Side-chain changes in a nanobody directed at aspartate 1-decarboxylase

A surface that mixes exposed charges with small, scattered nonpolar groups poses a difficult chemical problem: a binder must bury what it can while compensating each polar group that it strips of water. The site examined here, formed mainly by strands and loops of aspartate 1-decarboxylase, was such a surface. All structures and binding outcomes described below came from computation, and none was measured.

The target sequence was: MQRIMLRAKLHRVTVTEADLHYEGSCGIDEDLLDAAGMREFERIELYNVTNGERFDTYIIKAARGSGAISLNGAAARRAQVGDLLIICTYGPMSEEQSAAHKPQVVLVDDANRVKEIRKFPA

The starting nanobody, of 118 residues, was: ELQLVESGGGLVQAGGSLTVSCAASGRTSNLRAMGWSRQAPGKERELVAVIFSRGVKRYADTVKGRFTISRDNAKNTLYLQMNSLKPEDTAMYYCAAISRGEQEFNYWGQGTQVTVSG

Co-folded model of the target and the binder:
């Protein structure tokens, strides 16, 4: 049996851009992707802490070190610049994998710079 | 065709200040972001500061509190005010931009040299 488990989370990142007229996706600073172990084109679930919206899209890489979190296309209807998001990846794991699994959680400062990386529990 | 031309580099003593400028010409509308990167000899290029189209600013930890990025939209000019300069700030400073529809810097200037002695 496979269980869909939380793999990684970016906790309370700030939206830096939102534009309906760009190609749909979520641009994420490559430093954040590395810290979370997320890959370009991976499916993500996004939870807008500021306004309560929940939606999904896929990742594209954004300029490393920029602090970019961009919502493009339809996703831009779900947030505006300055909103706080929780961004999660989920994936299937076997019973054995899930029993020992520790999701990777990335905490950031107010500029979307990596502050701490946790595996829960430590 | 977007063109970026830096100016204002030079030699400055440690602890001093310097402002570098970037004149943008051509297709300057609808840029997603502009920024400054630097490259010291033998090192990889480092993003120093970025300003997004809606005014959000971000800085590398190595320069936060000392450098200020700003943009004058009427003049299509990007600035980097550098205070409390250190010898490790010595580098070629490049202006860069992200055009509409892109997520990475796809336009670059030729650079201006900043040398901090001392």

Residues were numbered sequentially along each chain, without an antibody numbering scheme. Every change was made in the nanobody, whose binding loops are CDR1, CDR2 and CDR3, and each variant was compared with its parent sequence, the best design up to that point.

The first variant changed valine 50 to tyrosine and arginine 54 to tryptophan in CDR2, where the old residues rested against target Ser66 and Val81, respectively. The binder ended up with worse predicted binding, and the parent was kept. No reliable pose emerged, so crowding by the two large rings remained a conjecture.

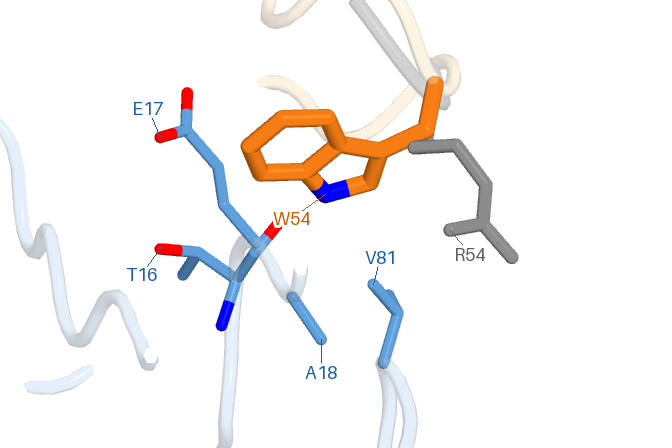
Arginine 54 to tryptophan is laid onto the earlier design's pose, with the old side chain gray, the new one orange, and target Thr16, Glu17, Ala18 and Val81 blue. Here and below, any dashes link polar atoms that lie close in one sampled model; the description keeps to bonds found in a majority of the models.

In CDR3, glutamine 103 was changed to phenylalanine. The glutamine had touched target Ile60, hydrogen bonded to Ser70 and paired its backbone with that of Ala63. This variant was expected to bind far more strongly and became the parent. The ring kept the backbone bond and lay against target Gly27, Ile60, Ala62 and Asn72. Covering this largely nonpolar patch, where glycine and alanine leave room, probably outweighed the lost side-chain hydrogen bond.

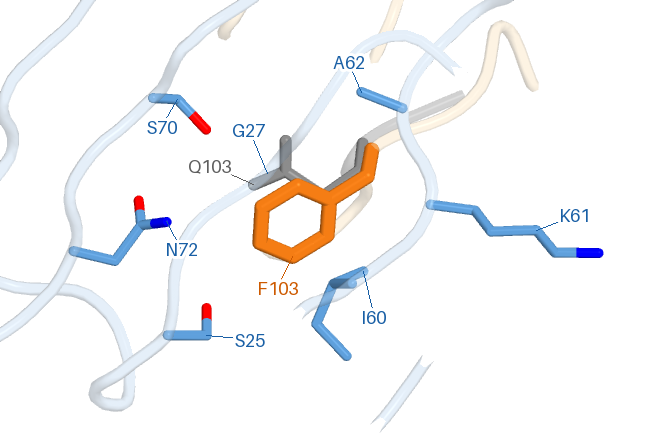
Glutamine 103 to phenylalanine is shown with target Gly27, Ile60, Ala62, Ser70 and Asn72.

That ring was then removed from the patch by changing phenylalanine 103 to leucine. The computed outcome was a large loss of binding, and phenylalanine stayed. The variant could not be placed with confidence, but the result suggested that a smaller, branched hydrocarbon could not substitute for a flat aromatic face.

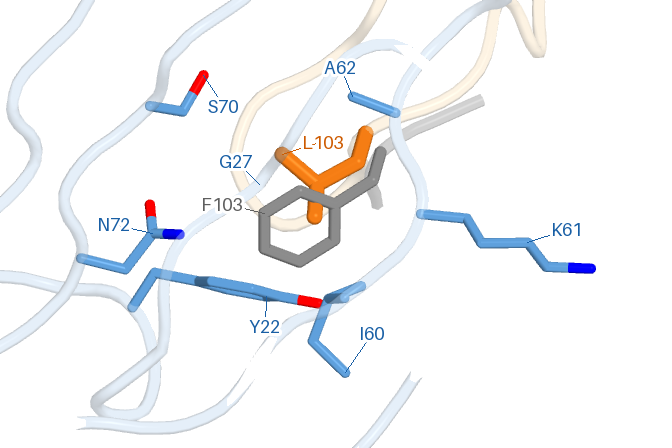
Phenylalanine 103 to leucine is shown with target Gly27, Ile60, Ala62 and Asn72.

In CDR2, serine 53 to proline was combined with arginine 58 to lysine. The serine had hydrogen bonded to target Glu17, and the arginine had lain against Ser66 and Ala111. According to the model, the pair greatly impaired recognition, and it was dropped. Proline only grazed Glu17, while lysine kept Ala111, left Ser66 and bonded to the backbone of target Asp110. Binder Lys64 gained a salt bridge to Asp110, but binder Arg54 lost its bond to the target Ala18 backbone. Either proline's rigidity and lack of a hydroxyl or the loss of arginine's broad guanidinium group could have been responsible.

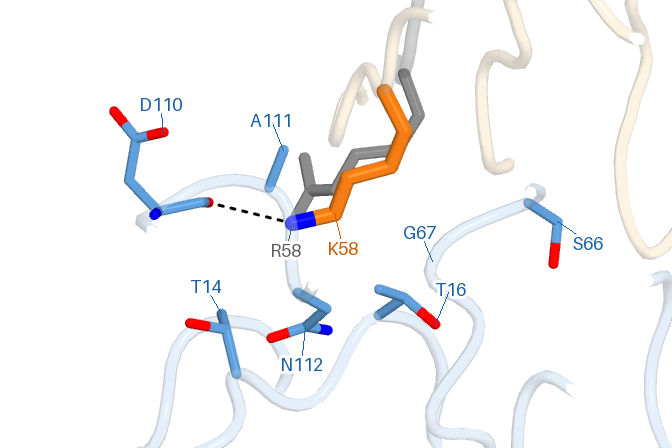
Arginine 58 to lysine is shown with target Ser66, Asp110 and Ala111.

The next variant changed arginine 54 to asparagine and phenylalanine 103 to serine. The arginine had engaged target Val81 and the Ala18 backbone, and the ring had covered the Ile60 patch. The changes seemed to hurt predicted binding severely, and neither was kept. No dependable pose resulted. Loss of the ring was the likelier cause, although its effect was not isolated.

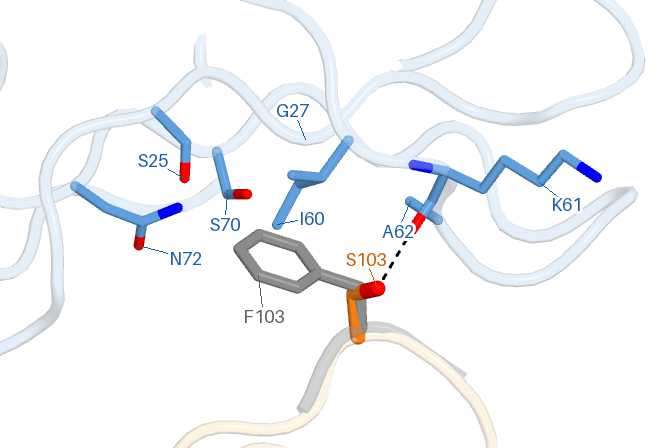
Phenylalanine 103 to serine is shown with target Gly27, Ile60, Ala62 and Ser70.

Arginine 100 to isoleucine was paired with phenylalanine 103 to glutamine, replacing CDR3 residues that touched target His21 and Tyr22 and the Ile60 patch, respectively. Modelled affinity weakened sharply, and the parent stood. The binding geometry was uncertain, but the earlier comparison of glutamine with phenylalanine suggested that this reversion alone could account for the loss.

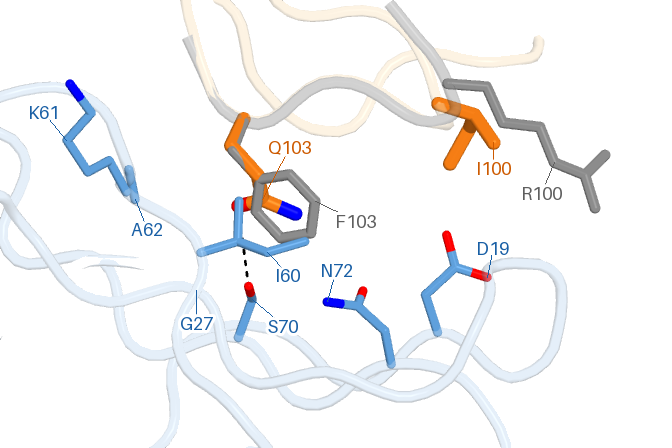
Phenylalanine 103 to glutamine and arginine 100 to isoleucine are shown with target Asp19, Ile60 and Asn72.

Also in CDR3, glutamate 102 was changed to histidine and glutamate 104 to glutamine. The former had no steady target contact, while the latter sat near the like charge of target Glu30. The binder ended up with better predicted binding, and both changes were carried forward. Histidine also made no lasting contact, but glutamine hydrogen bonded to target Glu30 and the Lys61 backbone and touched Ala62. Elsewhere, binder Arg32 gained a bond to target Ser70, while binder Ser53 lost its bond to Glu17 and binder Val56 its packing against Thr16. Replacing repulsion with hydrogen bonding was a plausible explanation, though a contribution from position 102 could not be excluded.

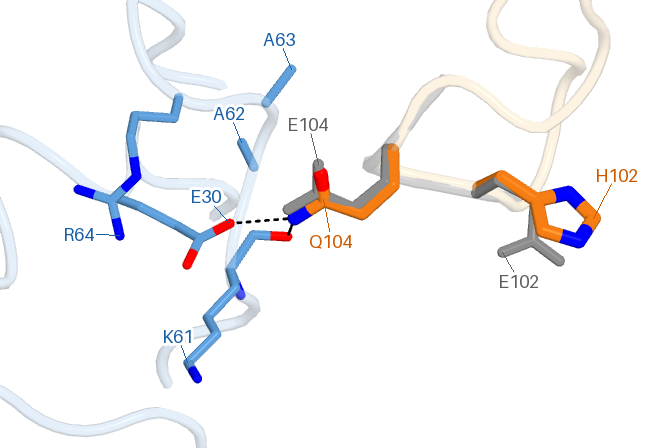
Glutamate 104 to glutamine and glutamate 102 to histidine are shown with target Glu30, Lys61 and Ala62.

Arginine 58 to leucine and glutamine 104 to leucine followed. The arginine had touched target Ser66 and Ala111, bonding to the latter's backbone, and the glutamine had engaged Glu30, Lys61 and Ala62. The variant was expected to bind far more weakly than the parent and was set aside. It gave no trustworthy pose, but leucine side chains cannot form hydrogen bonds, which may have mattered at either position.

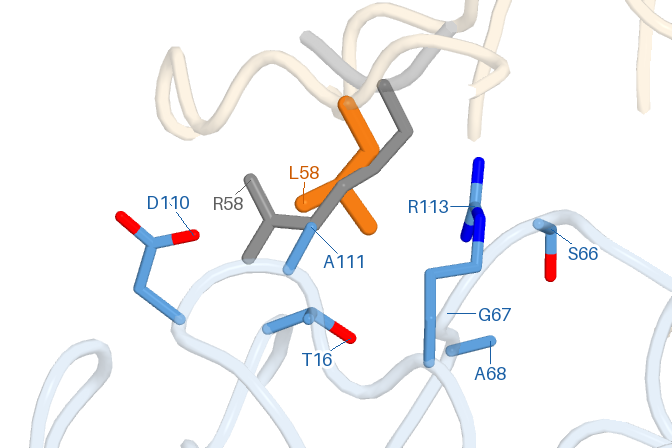
Arginine 58 to leucine is shown with target Ser66, Asp110 and Ala111.

Valine 50 to tryptophan, beside target Ser66, was then combined with glutamine 104 to methionine, beside Glu30 and Lys61. The outcome was a predicted loss of binding, and the parent was retained. Tryptophan contacted target Gly65 and Ser66 and bonded to the Ser66 backbone, while methionine lay along Glu30 and Lys61 to Ala63 without hydrogen bonding. Binder Ser53 and Arg100 gained hydrogen bonds, but binder Arg58 lost its Ser66 contact and Ala111 bond, and binder Asp61 its packing against target Arg113. The added bulk apparently did not repay the interactions it displaced.

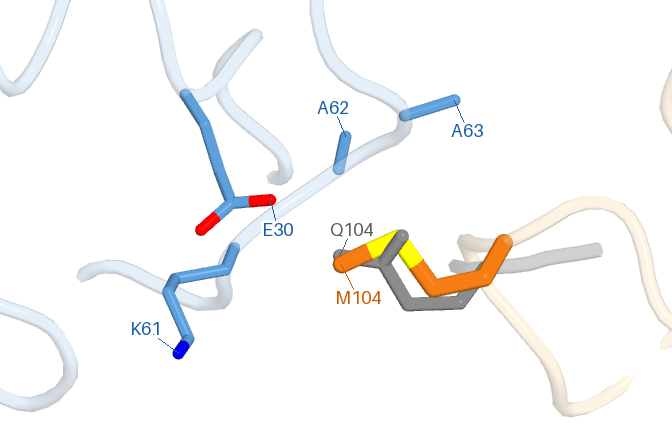
Glutamine 104 to methionine is shown with target Glu30, Lys61, Ala62 and Ala63.

Another variant changed arginine 32 to glutamine in CDR1 and phenylalanine 103 to tyrosine over the target Ile60 patch. The arginine had formed a salt bridge with target Glu17, touched Tyr22 and bonded to Ser70 and Asn72. According to the model, recognition was probably left intact, and the parent stayed. Glutamine touched only Glu17, whereas tyrosine preserved the ring contacts and added hydrogen bonds to target Ser25 and Asn72. Both changes may have been neutral, or one may have offset the other.

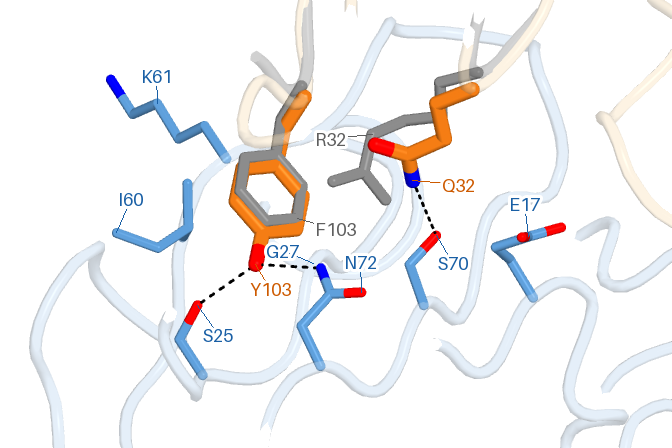
Phenylalanine 103 to tyrosine and arginine 32 to glutamine are shown with target Glu17, Ser25, Ile60 and Asn72.

Valine 50 to alanine was tested with glycine 101 to alanine. The valine had rested on target Ser66, and the CDR3 glycine had only brushed Tyr22. The changes seemed to hurt modelled binding and were discarded. Binder Ala101 made a backbone hydrogen bond to Tyr22, but binder Ala50 had no stable contact, suggesting that it was too short to reach Ser66.

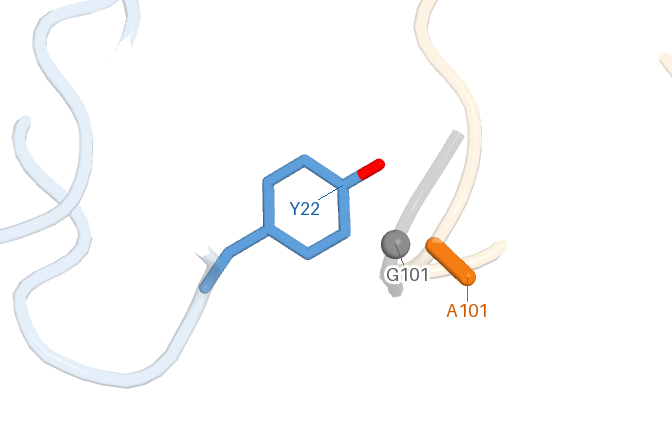
Glycine 101 to alanine is shown with target Tyr22.

In CDR2, serine 53 was changed to arginine and arginine 54 to alanine. The serine by then scarcely reached target Glu17, and the arginine bonded to the Ala18 backbone. The binder ended up with better predicted binding, and this variant became the parent. Alanine settled against target Val81, while the new arginine only skimmed Asp19. A small nonpolar group may have suited Val81, with the shifted positive charge still near acidic residues, but these sparse contacts did not fully explain the gain.

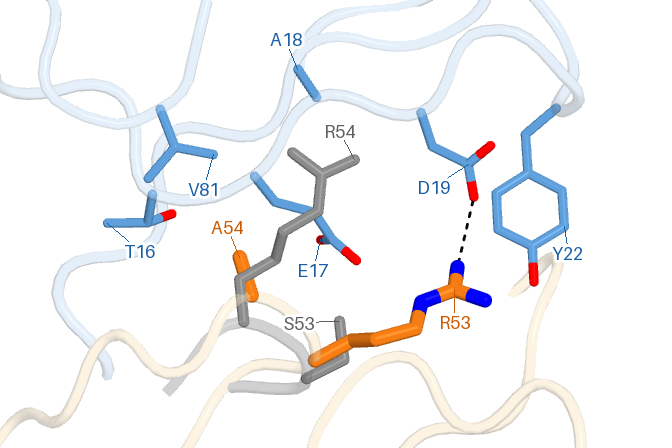
Arginine 54 to alanine and serine 53 to arginine are shown with target Glu17, Ala18, Asp19 and Val81.

Glycine 101, still in marginal contact with target Tyr22, was next changed to tryptophan. The variant was expected to bind on a par with the parent and was not adopted. The indole lay against target Tyr22 and Glu23, so there appeared to be room here but little reward for filling it.

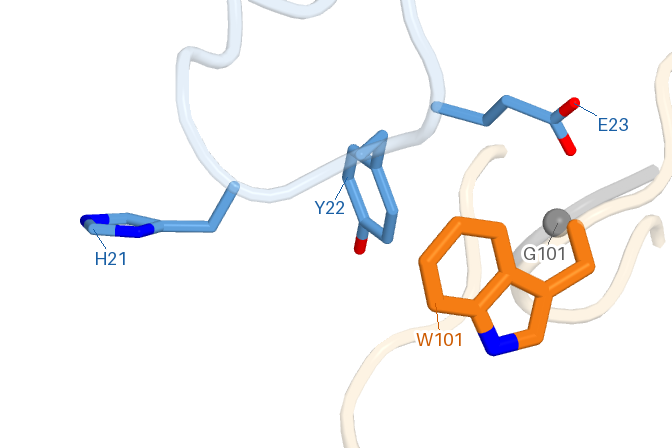
Glycine 101 to tryptophan is shown with target His21, Tyr22 and Glu23.

Arginine 32 to asparagine was combined with tyrosine 59 to asparagine. The arginine had engaged target Glu17, Tyr22, Ser70 and Asn72, and the CDR2 tyrosine had bonded through its backbone to Arg113. The computed outcome was no real change in binding, and the parent remained. Binder Asn59 kept the bond, which needed no particular side chain, while binder Asn32 hardly reached Glu17. Either the arginine contributed less than its contacts implied, or new interactions compensated, namely the binder Ala54 backbone with target Glu17 and binder Gln104 with target Ala62.

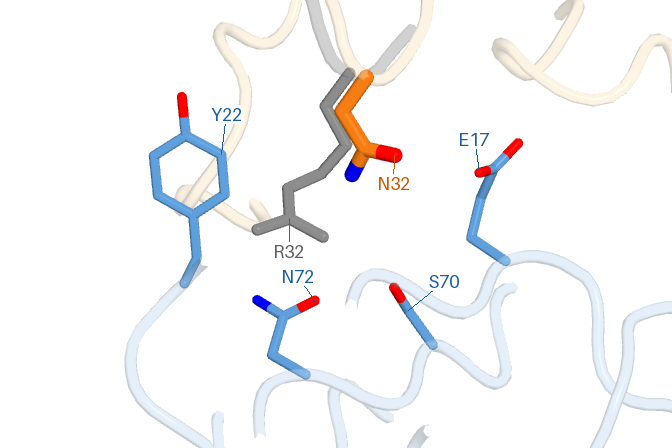
Arginine 32 to asparagine is shown with target Glu17, Tyr22, Ser70 and Asn72.

Valine 56 to proline in CDR2 accompanied arginine 100 to asparagine. The valine had lightly touched target Thr16 and Val81, and the arginine had leaned on Tyr22. The model indicated that recognition was probably unaffected, and neither change was kept. Proline contacted Val81, and asparagine both touched and hydrogen bonded to Tyr22, suggesting that position 100 did not require a positive charge.

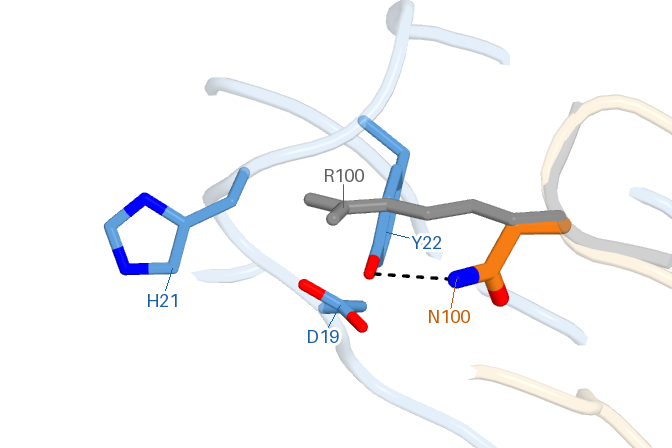
Arginine 100 to asparagine is shown with target Asp19, His21 and Tyr22.

Phenylalanine 103 to glutamate and glutamine 104 to glutamate replaced the ring on the target Ile60 patch and the amide bonded to Glu30 and Lys61. Predicted affinity weakened, and the variant was dropped. Binder Glu103 still touched Ile60 and Ala62 and bonded to Ser70 and Asn72, but left Gly27, while binder Glu104 again faced the like charge of Glu30. Binder Arg32 lost its Glu17 salt bridge and Ser70 bond. Ring loss and renewed repulsion probably drove the decline, perhaps softened by new salt bridges from binder Arg53 and Arg58 to target Glu17 and Asp29.

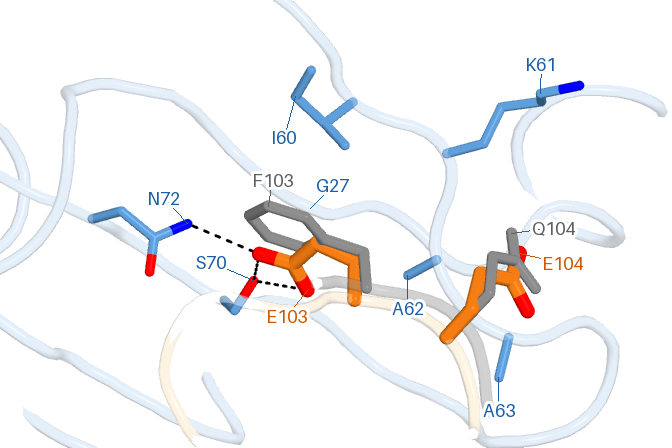
Phenylalanine 103 to glutamate and glutamine 104 to glutamate are shown with target Ile60, Ala63, Ser70 and Asn72.

The best design overall thus carried serine 53 to arginine, arginine 54 to alanine, glutamate 102 to histidine, glutamine 103 to phenylalanine and glutamate 104 to glutamine. It was predicted to bind far better than the starting nanobody, through a confidently modelled interface.

Its sequence was: ELQLVESGGGLVQAGGSLTVSCAASGRTSNLRAMGWSRQAPGKERELVAVIFRAGVKRYADTVKGRFTISRDNAKNTLYLQMNSLKPEDTAMYYCAAISRGHFQFNYWGQGTQVTVSG

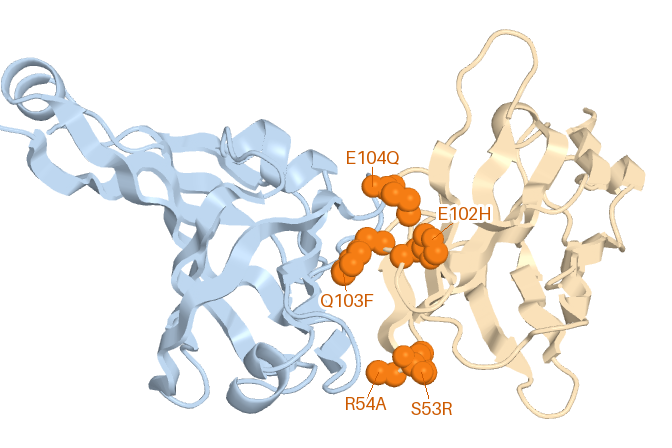
The final complex is shown with the target pale blue, the binder pale orange and the side chains that differ from the start as orange spheres.

The predictions favored, above all, an aromatic ring at binder position 103 over target Gly27, Ile60 and Ala62. Phenylalanine gave the only gain traced to a single change, and tyrosine appeared acceptable. Evidence from paired changes further favored a neutral amide at 104 beside target Glu30, valine at 50 against Ser66, arginine at 58 against Ser66 and Ala111, and arginine at 53 together with alanine at 54 near Val81. Binder Leu47, Phe52, Asp61 and Phe105 also formed part of the interface but were never varied, while positions 32, 56, 59, 100 and 101 each tolerated at least one replacement. The predictions disfavored every nonaromatic residue tried at 103 and, less certainly, acidic or purely hydrophobic side chains at 104, larger or smaller ones at 50, and replacement of the arginine at 58.